# A minibinder against an actinomycete phosphopantetheine-binding protein

An arginine stands out at one end of this site: together with a second one a helical turn away, it forms a positive patch on a surface otherwise rich in leucines and acidic side chains. The target is a phosphopantetheine-binding protein from Actinomycetes, possibly a single domain of it. Every structure and verdict here is computed, and none comes from an experiment.

Target: MTATETAVAAMWAELLGVTPGSVDDDFFELGGQSLTMVRFLARVQETYGIELPVDLLFTGDFTVAEAARAIDRGRLEAAGDTEIAALLTELESLSDEDVLALLAEED

Starting binder: SPAEADERFDRKILALVEGYHDLLIVLAKRLRNRPGGREQLVRGYDKLAGRVERLGKEVKSPEIRREVDAILASMARFLAAELARQ

The predicted pose of the binder on its target:
């Protein structure tokens, strides 16, 4: 799990009383409802300062992985030009081997 | 099991590749209509797409490899459409 996926899973465990067993677990299949979804969106805004697009709720499964991707996209869209340039510089500095090693370390 | 570990690793590669696709879209929006932005976008695309292609070669699952290849194709189509807009 990525850091964002881990944070989402923790939020859902708190809000739903059930810890997701995998990044493929769906919010509504875990017992989520409209009120707990509103609370999740509020928690995302508190934690990351972004508003998730509401249409995520209507376009397919709302899994831990998909929520995390939406959060990461929102953070990129909110990032300033300096932050984007720094990210690209960091990506240029990493070899493919470095990237693969980092992925192997993620739990 | 080794097969489950391979699937998890392939899924991590896919997630990263999806992130690179999202980054390309954001980069295009930020560089649109800026002096030198077209050239910077092409350089960013070359780096991101090149890495996507190379990471795709590490994917063992044919199904996940096809998803990575589809993303690479989508990035190429996105760049072409963005350059035509200018």
């Amino acid at each position: 799990m990525t850091a964002t996926e881990t944070a989402v899973a923790a939020m859902w465990a708190e809000l739903l009383g059930v810890t997701p067993g995998s990044v493929d677990d769906d919010f509504f299949e875990l017992g989520g409802q409209s009120l707990t979804m509103v609370r999740f969106l509020a928690r995302v805004q508190e934690t990351y300062g972004i508003e998730l697009p509401v249409d995520l709720l209507f376009t397919g499964d709302f899994t831990v992985a998909e929520a995390a991707r939406a959060i990461d996209r929102g953070r990129l869209e909110a990032a300033g030009d300096t932050e984007i340039a720094a990210l690209l510089t960091e990506l240029e500095s990493l070899s493919d081997e470095d990237v693969l090693a980092l992925l192997a370390e993620e739990d | 099991s080794p097969a489950e570990a391979d699937e998890r690793f392939d899924r991590k590669i896919l997630a990263l590749v999806e992130g690179y696709h999202d980054l390309l879209i954001v980069l295009a929006k930020r560089l649109r209509n800026r002096p030198g932005g077209r050239e910077q976008l092409v350089r960013g695309y070359d780096k991101l797409a090149g890495r996507v292609e190379r990471l795709g070669k590490e994917v063992k699952s044919p199904e996940i490899r096809r998803e990575v290849d589809a993303i690479l194709a989508s990035m190429a189509r996105f760049l072409a459409a963005e350059l035509a807009r200018q």

The binder meets the target mainly through helices 1 and 2. Each mutant is built on, and compared with, the working design, meaning the best one so far.

## The arginine pair and the acidic loop

Carrying p.Asp22Glu, the binder is predicted to bind far more weakly than the starting design. Asp22, on helix 1, forms salt bridges with target Arg69 and Arg73, whereas the mutant has no reliable placement. Glutamate keeps the charge, so its extra length may be what suits this patch poorly.

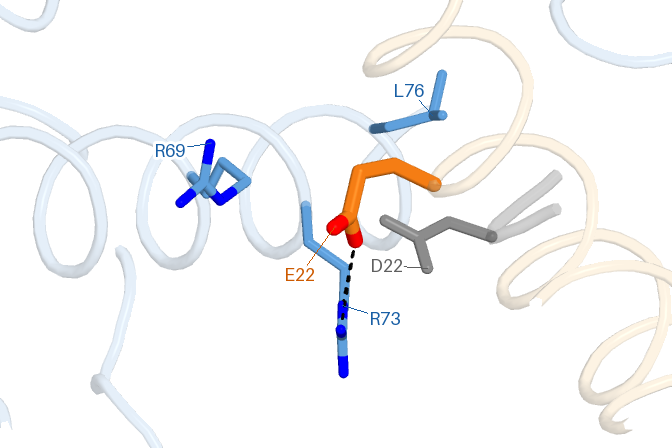
Binder p.Asp22Glu near target Arg69, Arg73 and Leu76, with the old side chain gray, the new one orange and target residues blue. The close-ups each come from a single predicted structure, whose polar contacts are dashed; the text follows the consensus of the predictions, so the two can differ.

For p.Arg30Lys + p.Lys57Ala, the computed verdict is strongly destabilizing for binding. Arg30, on helix 1, hydrogen-bonds to the backbone of target Glu77 and Ala79 and pairs with Asp81; Lys57 has no lasting contact. The mutant's pose is uncertain. Lysine lacks arginine's broad array of hydrogen-bond donors, making it the likelier culprit.

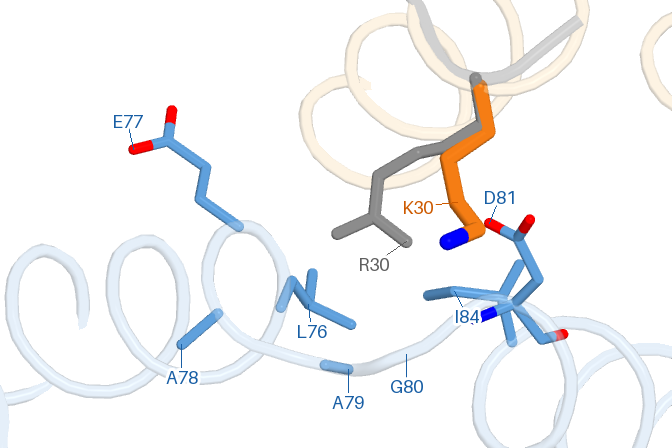
Binder p.Arg30Lys laid onto the earlier pose, beside target Glu77, Ala79 and Asp81.

According to the model, p.Asp22Gln + p.Arg51Leu greatly decreases binding. Arg51, on helix 2, hydrogen-bonds to the backbone of target Leu91 and Leu94, pairs with Asp96 and rests against Val99. No convincing complex emerges. Both changes remove a charge that has a partner, so either could be responsible.

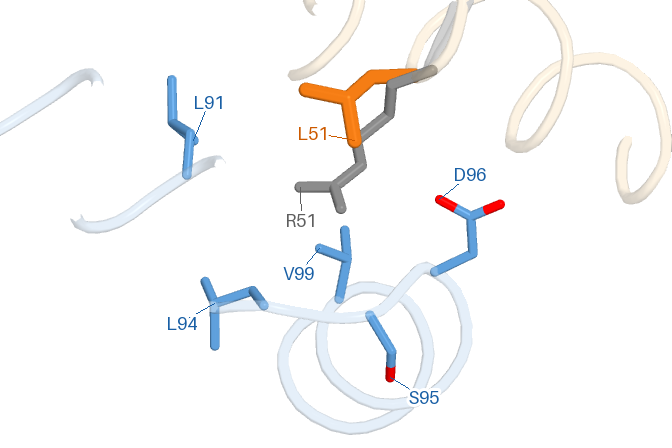
Binder p.Arg51Leu laid onto the earlier pose, near target Leu91, Leu94, Asp96 and Val99.

With p.Leu27Phe + p.Arg30Pro + p.Lys47Glu + p.Leu55Met, the predicted complex weakens sharply and its arrangement becomes uncertain. Proline removes the Arg30 hydrogen bonds and may distort helix 1, while glutamate puts a like charge where Lys47 pairs with target Glu92. The replaced leucines sit against target Leu88 (Leu27) and Val99 and Leu100 (Leu55). These effects cannot be separated.

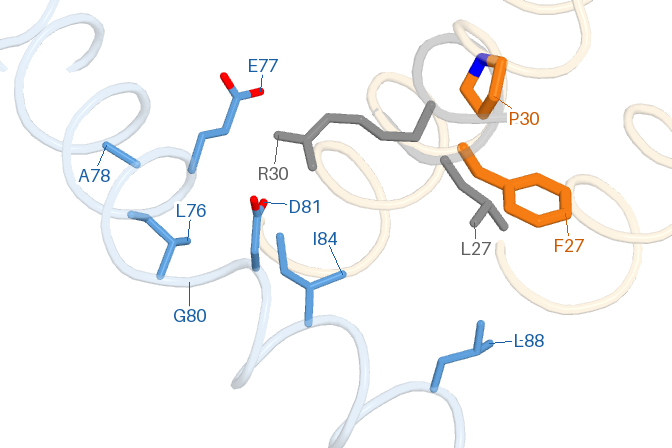
Binder p.Arg30Pro and p.Leu27Phe, with target Glu77, Asp81, Ile84 and Leu88.

## The leucine-rich face

The p.Ile13Gln + p.Leu48Pro mutant looks like a long step backward in the prediction. Binder Ile13 lies against target Leu100, and Leu48 only grazes Leu91. The mutant finds no settled position, plausibly because glutamine makes a greasy contact polar, proline disrupts helix 2, or both.

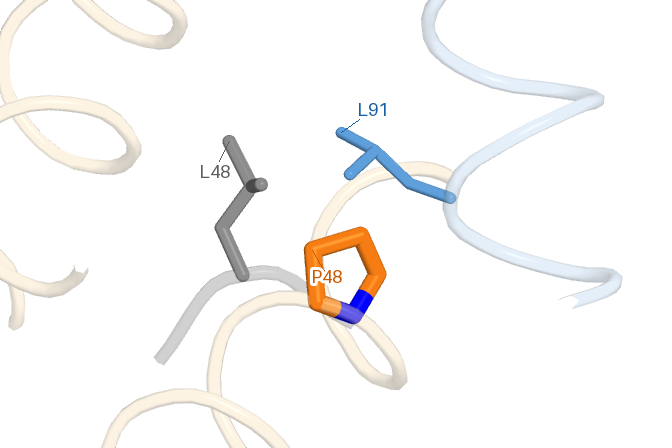
Binder p.Leu48Pro laid onto the earlier pose, next to target Leu91.

Mutant p.Phe9Tyr + p.Leu16Ala + p.Glu18Gln + p.Lys47Met shows a large loss in predicted affinity. Binder Phe9 covers target Leu100, Leu103 and Ala104, Leu16 touches Leu103, Glu18 lies against Arg69, and Lys47 pairs with Glu92. The changes add a hydroxyl, shrink a hydrophobic side chain and remove charges, but without a trustworthy pose none can be singled out.

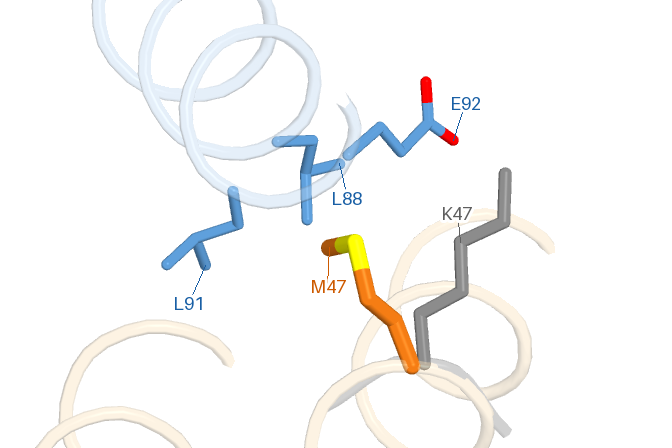
Binder p.Lys47Met, with target Leu88, Leu91 and Glu92.

Carrying p.Gly44His, the binder forms a stronger predicted interaction and becomes the working design. Gly44, on helix 2, makes no steady contact, while histidine reaches target Leu88. Binder Asp22 also settles against target Arg73. The ring probably fills vacant space, and replacing glycine may steady the helix.

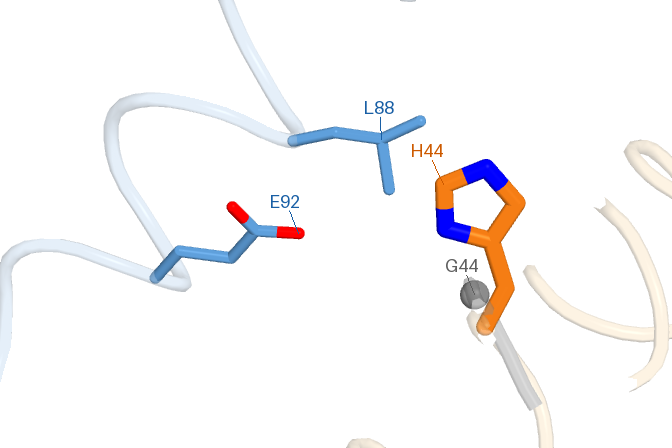
Binder p.Gly44His, with target Leu88 and Glu92.

## Along helix 1 and its neighbors

For p.Ile13Met + p.Glu18Asp, the computed verdict is neutral for binding. Binder residue 13 shifts from target Leu100 to Leu103. Asp18 gains a salt bridge to target Arg69 as Asp22 loses its own, and contacts near the target's C-terminus reshuffle. Gains and losses seem to cancel, and the changes are not kept.

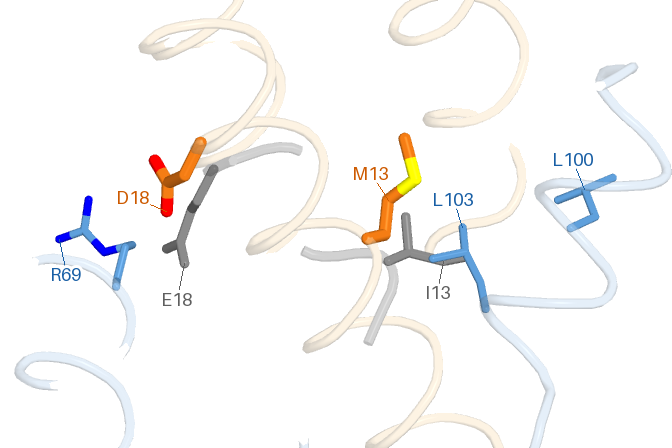
Binder p.Glu18Asp and p.Ile13Met, with target Arg69, Leu100 and Leu103.

According to the model, p.Val17Ala leaves binding essentially unaffected. Neither side chain makes steady contact from this helix 1 position, which probably explains the tolerance. Elsewhere, packing against target Asp96 passes from binder Arg54 to Leu55. The working design stays as it is.

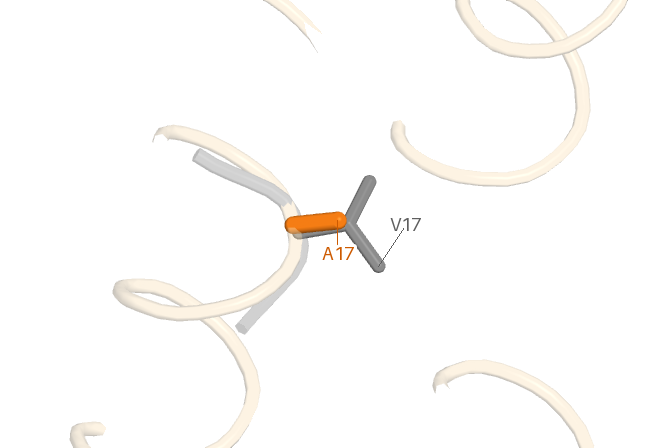
Binder p.Val17Ala, with no target residue close enough to be drawn.

With p.Val26Phe + p.Arg30Lys, the modelled complex weakens severely and has no dependable pose. Binder Val26 sits against target Leu76, where a ring may be too bulky. Arg30 here engages the backbone of target Leu76, Glu77 and Ala79, plus the side chains of Asp81 and Ile84. Lysine at 30 again accompanies a large loss, though it is never tested alone.

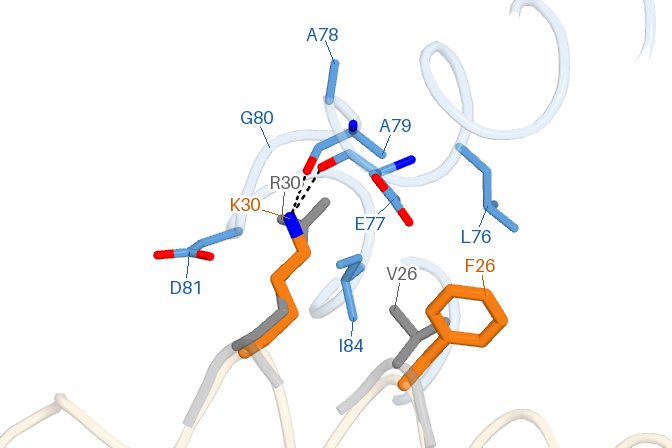
Binder p.Arg30Lys and p.Val26Phe, with target Leu76, Glu77, Ala79, Asp81 and Ile84.

The p.Ile13Trp + p.Asp22Leu + p.Ile25Trp + p.Arg51Met mutant looks like a step backward in the model. Binder Trp13 moves from target Leu100 to Leu103, Trp25 leans on Arg73, and Leu22 touches Arg73 and Leu76 but cannot pair with Arg69. Met51 keeps target Val99 while losing the backbone hydrogen bonds and the Asp96 salt bridge. A pose survives, but the added packing apparently does not repay the lost polar contacts.

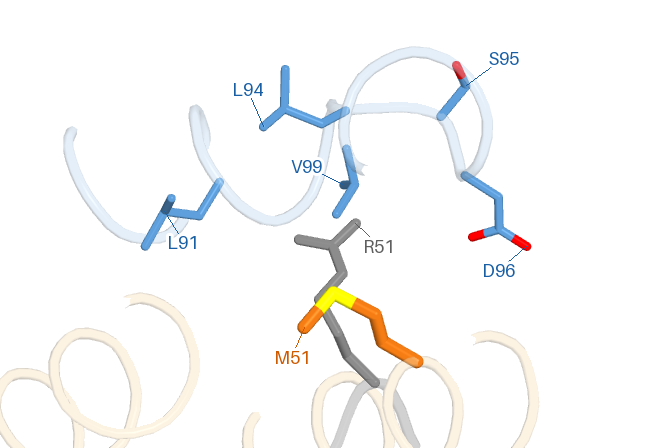
Binder p.Arg51Met, with target Leu91, Leu94, Asp96 and Val99.

Mutant p.Tyr20Trp + p.Leu27Ile + p.Lys29Arg + p.Arg54Lys shows a steep drop in predicted affinity. Binder residue 20 leaves target Leu91 for Val99, and Ile27 still meets Leu88. Arg29 gains a salt bridge to target Glu77 but remains near the like-charged Arg73, while Lys54 keeps the Asp96 bridge without the packing. These modest shifts do not readily explain so large a loss.

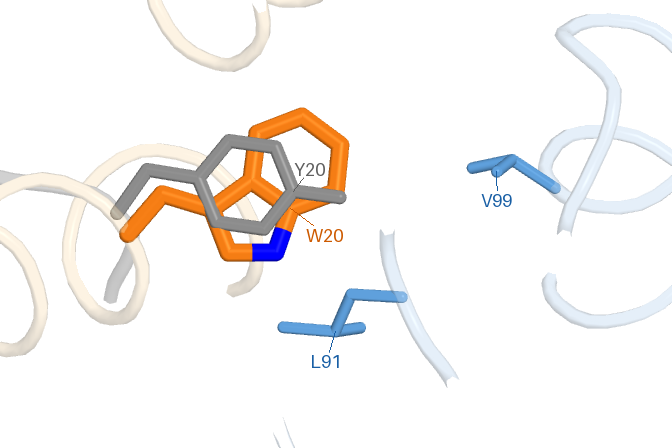
Binder p.Tyr20Trp, with target Leu91 and Val99.

Carrying p.Leu23Val + p.Val26Ile, the binder is expected to bind more weakly than the working design. Leu23 nestles against target Leu76 and Leu87, which the shorter valine only skims. Ile26 keeps target Leu76 and adds Glu77, so the shortening at 23 is the more plausible cause.

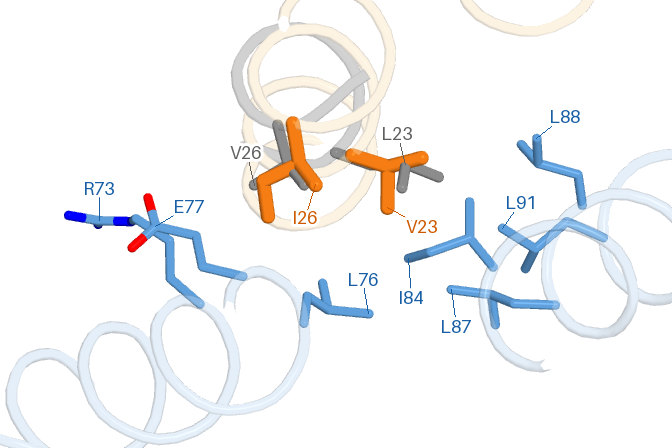
Binder p.Val26Ile and p.Leu23Val, with target Leu76, Glu77, Leu87 and Leu88.

## Helix 2 and the acidic residues opposite

For p.Lys47Met + p.Glu67Arg, the computed verdict is stabilizing for binding, and both changes enter the working design. Binder Met47 still lies against target Glu92 without lysine's salt bridge, suggesting that this bridge is dispensable. Residue 67, on helix 3, has no steady contact in either form, although a more positive charge could suit this acidic target. The contacts alone do not explain the gain.

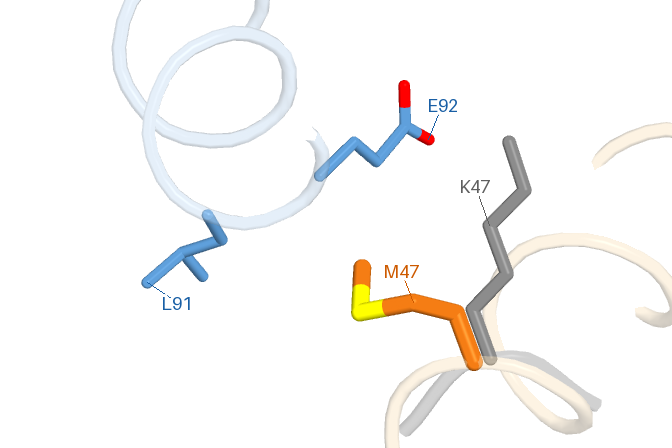
Binder p.Lys47Met, with target Leu91 and Glu92.

According to the model, p.Arg11Met + p.Tyr20Phe + p.Arg34Lys + p.Leu55Phe decreases binding. Binder Arg11 and the loop residue Arg34 give up salt bridges to target Asp24 and Asp81, respectively. Phe20 keeps target Leu91, and Phe55 adds Asp96 to Val99 and Leu100, but binder Leu16, Met47 and Arg51 lose packing. Lost charge pairs, or a ring nudging its neighbors away, could account for the decline.

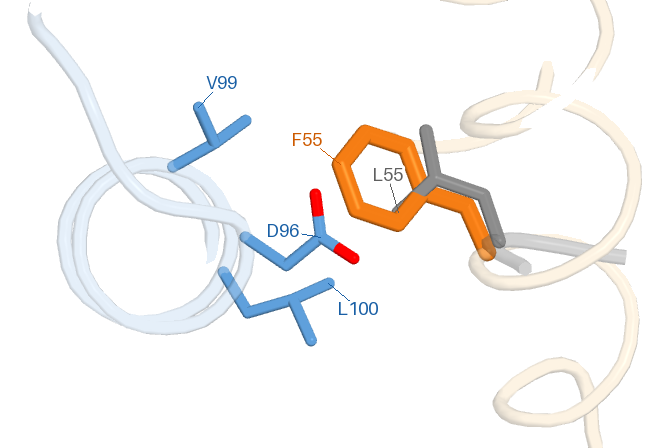
Binder p.Leu55Phe, with target Asp96, Val99 and Leu100.

With p.Arg11His + p.Asp22Glu + p.Leu48Met + p.Arg51His, the predicted complex weakens drastically and cannot be placed reliably. The histidines are shorter and mostly neutral, probably poor substitutes for the arginines facing target Asp24 and Asp96. Binder Leu48 has only a glancing contact with target Leu91. The change at 22, opposite target Arg69 and Arg73, already causes a large loss alone and may suffice here.

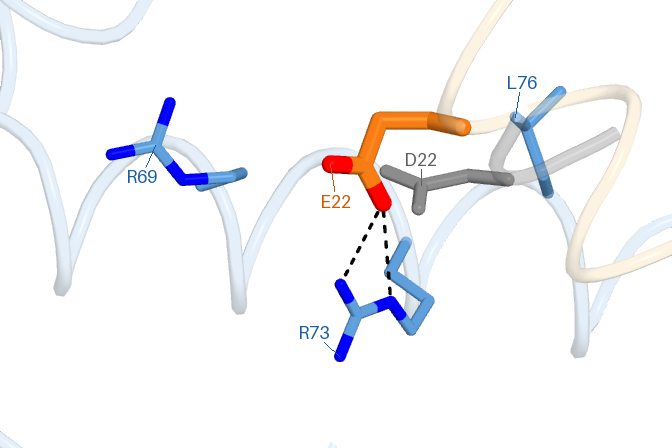
Binder p.Asp22Glu, with target Arg69, Arg73 and Leu76.

## Helix 1 against the target's leucines

The p.Phe9Leu + p.Lys12Asp + p.Val17Ala + p.Ile25Val mutant looks like an improvement in the prediction and becomes the working design. Binder Leu9 keeps target Leu103 but lets go of Leu100 and Ala104. Asp12 still touches target Leu103, but its backbone hydrogen bond moves from that residue to Met1, and it sits near the like-charged Glu5. Binder Ala17 and Val25 have no steady contacts, and Leu16 slips off Leu103. These contacts offer no clear reason for the gain.

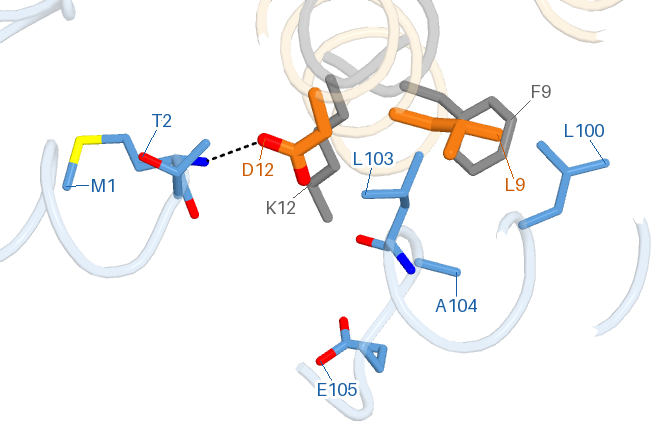
Binder p.Lys12Asp and p.Phe9Leu, with target Met1, Leu100, Leu103 and Ala104.

Mutant p.Leu16Met + p.Val26Ile shows a gain in predicted affinity, and both changes are kept. Binder Met16 reaches target Leu103, which Leu16 now only brushes, and Ile26 adds Glu77 to its Leu76 contact. Binder Leu9 and Met47 also pick up target Ala104 and Leu91, respectively. Slightly longer side chains seem to close gaps, which supports blaming Val23 for the earlier loss with Ile26.

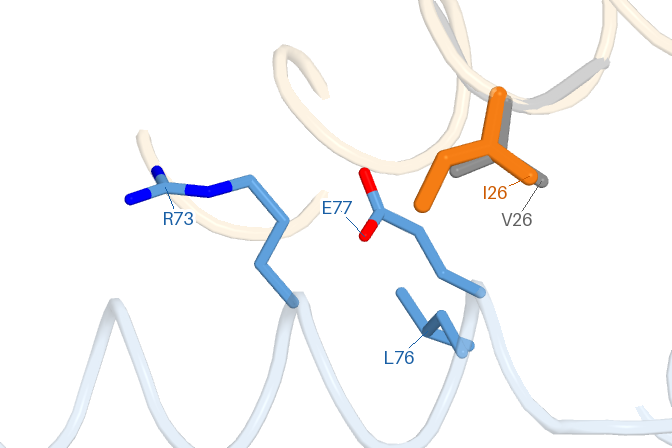
Binder p.Val26Ile, with target Arg73, Leu76 and Glu77.

Carrying p.Leu27Phe, the binder is predicted to interact far more weakly than the working design. Leu27 fits against target Leu88, while the mutant has no credible pose. This lone change suggests that the spot is sensitive to shape and cannot accommodate a ring.

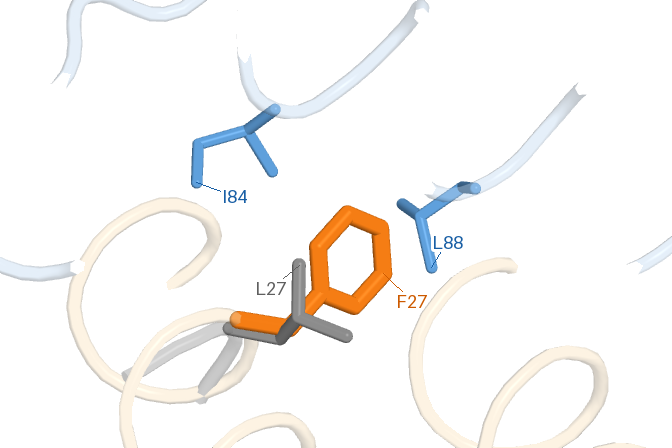
Binder p.Leu27Phe laid onto the earlier pose, near target Ile84 and Leu88.

## What the target wants

The best design carries p.Phe9Leu + p.Lys12Asp + p.Leu16Met + p.Val17Ala + p.Ile25Val + p.Val26Ile + p.Gly44His + p.Lys47Met + p.Glu67Arg. Its interface is modelled with confidence, and its predicted binding is far better than the starting design's.

Final binder: SPAEADERLDRDILAMAEGYHDLLVILAKRLRNRPGGREQLVRHYDMLAGRVERLGKEVKSPEIRRRVDAILASMARFLAAELARQ

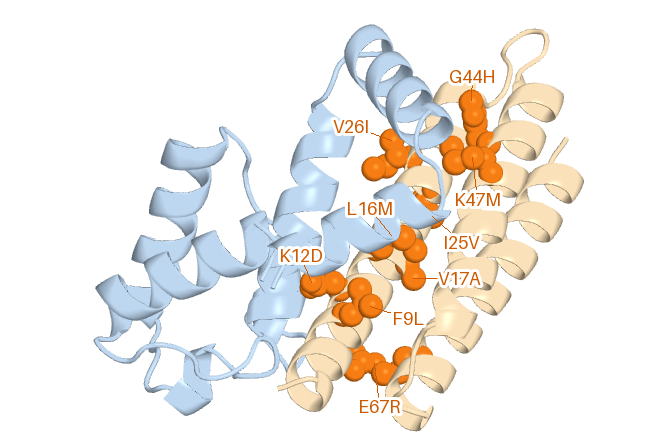
The whole final complex, with the target pale blue, the binder pale orange and side chains that differ from the start as orange spheres.

The predictions favor a hydrophobic strip held between charged anchors. Binder Asp22 suits target Arg69 and Arg73. Arginines at binder 30 and 51 each combine backbone hydrogen bonds with a salt bridge, to target Asp81 and Asp96 respectively, though neither is tested alone. Binder Arg34 and Arg54 add to those charge pairs.

Along the strip, the predictions favor medium-sized aliphatic side chains: binder Leu23 and Ile26 at target Leu76, Leu27 at Leu88, Leu55 at Val99 and Leu100, and Leu9 and Met16 at Leu103. Binder Tyr20 and Met47 cover target Leu91, and His44, against Leu88, is the only gain traced to a single change.

The clearest things to avoid in the binder are glutamate at 22 and phenylalanine at 27. On the weaker evidence of combined changes, the predictions also disfavor replacing Arg30 or Arg51, shortening Leu23, and putting proline into either contacting helix.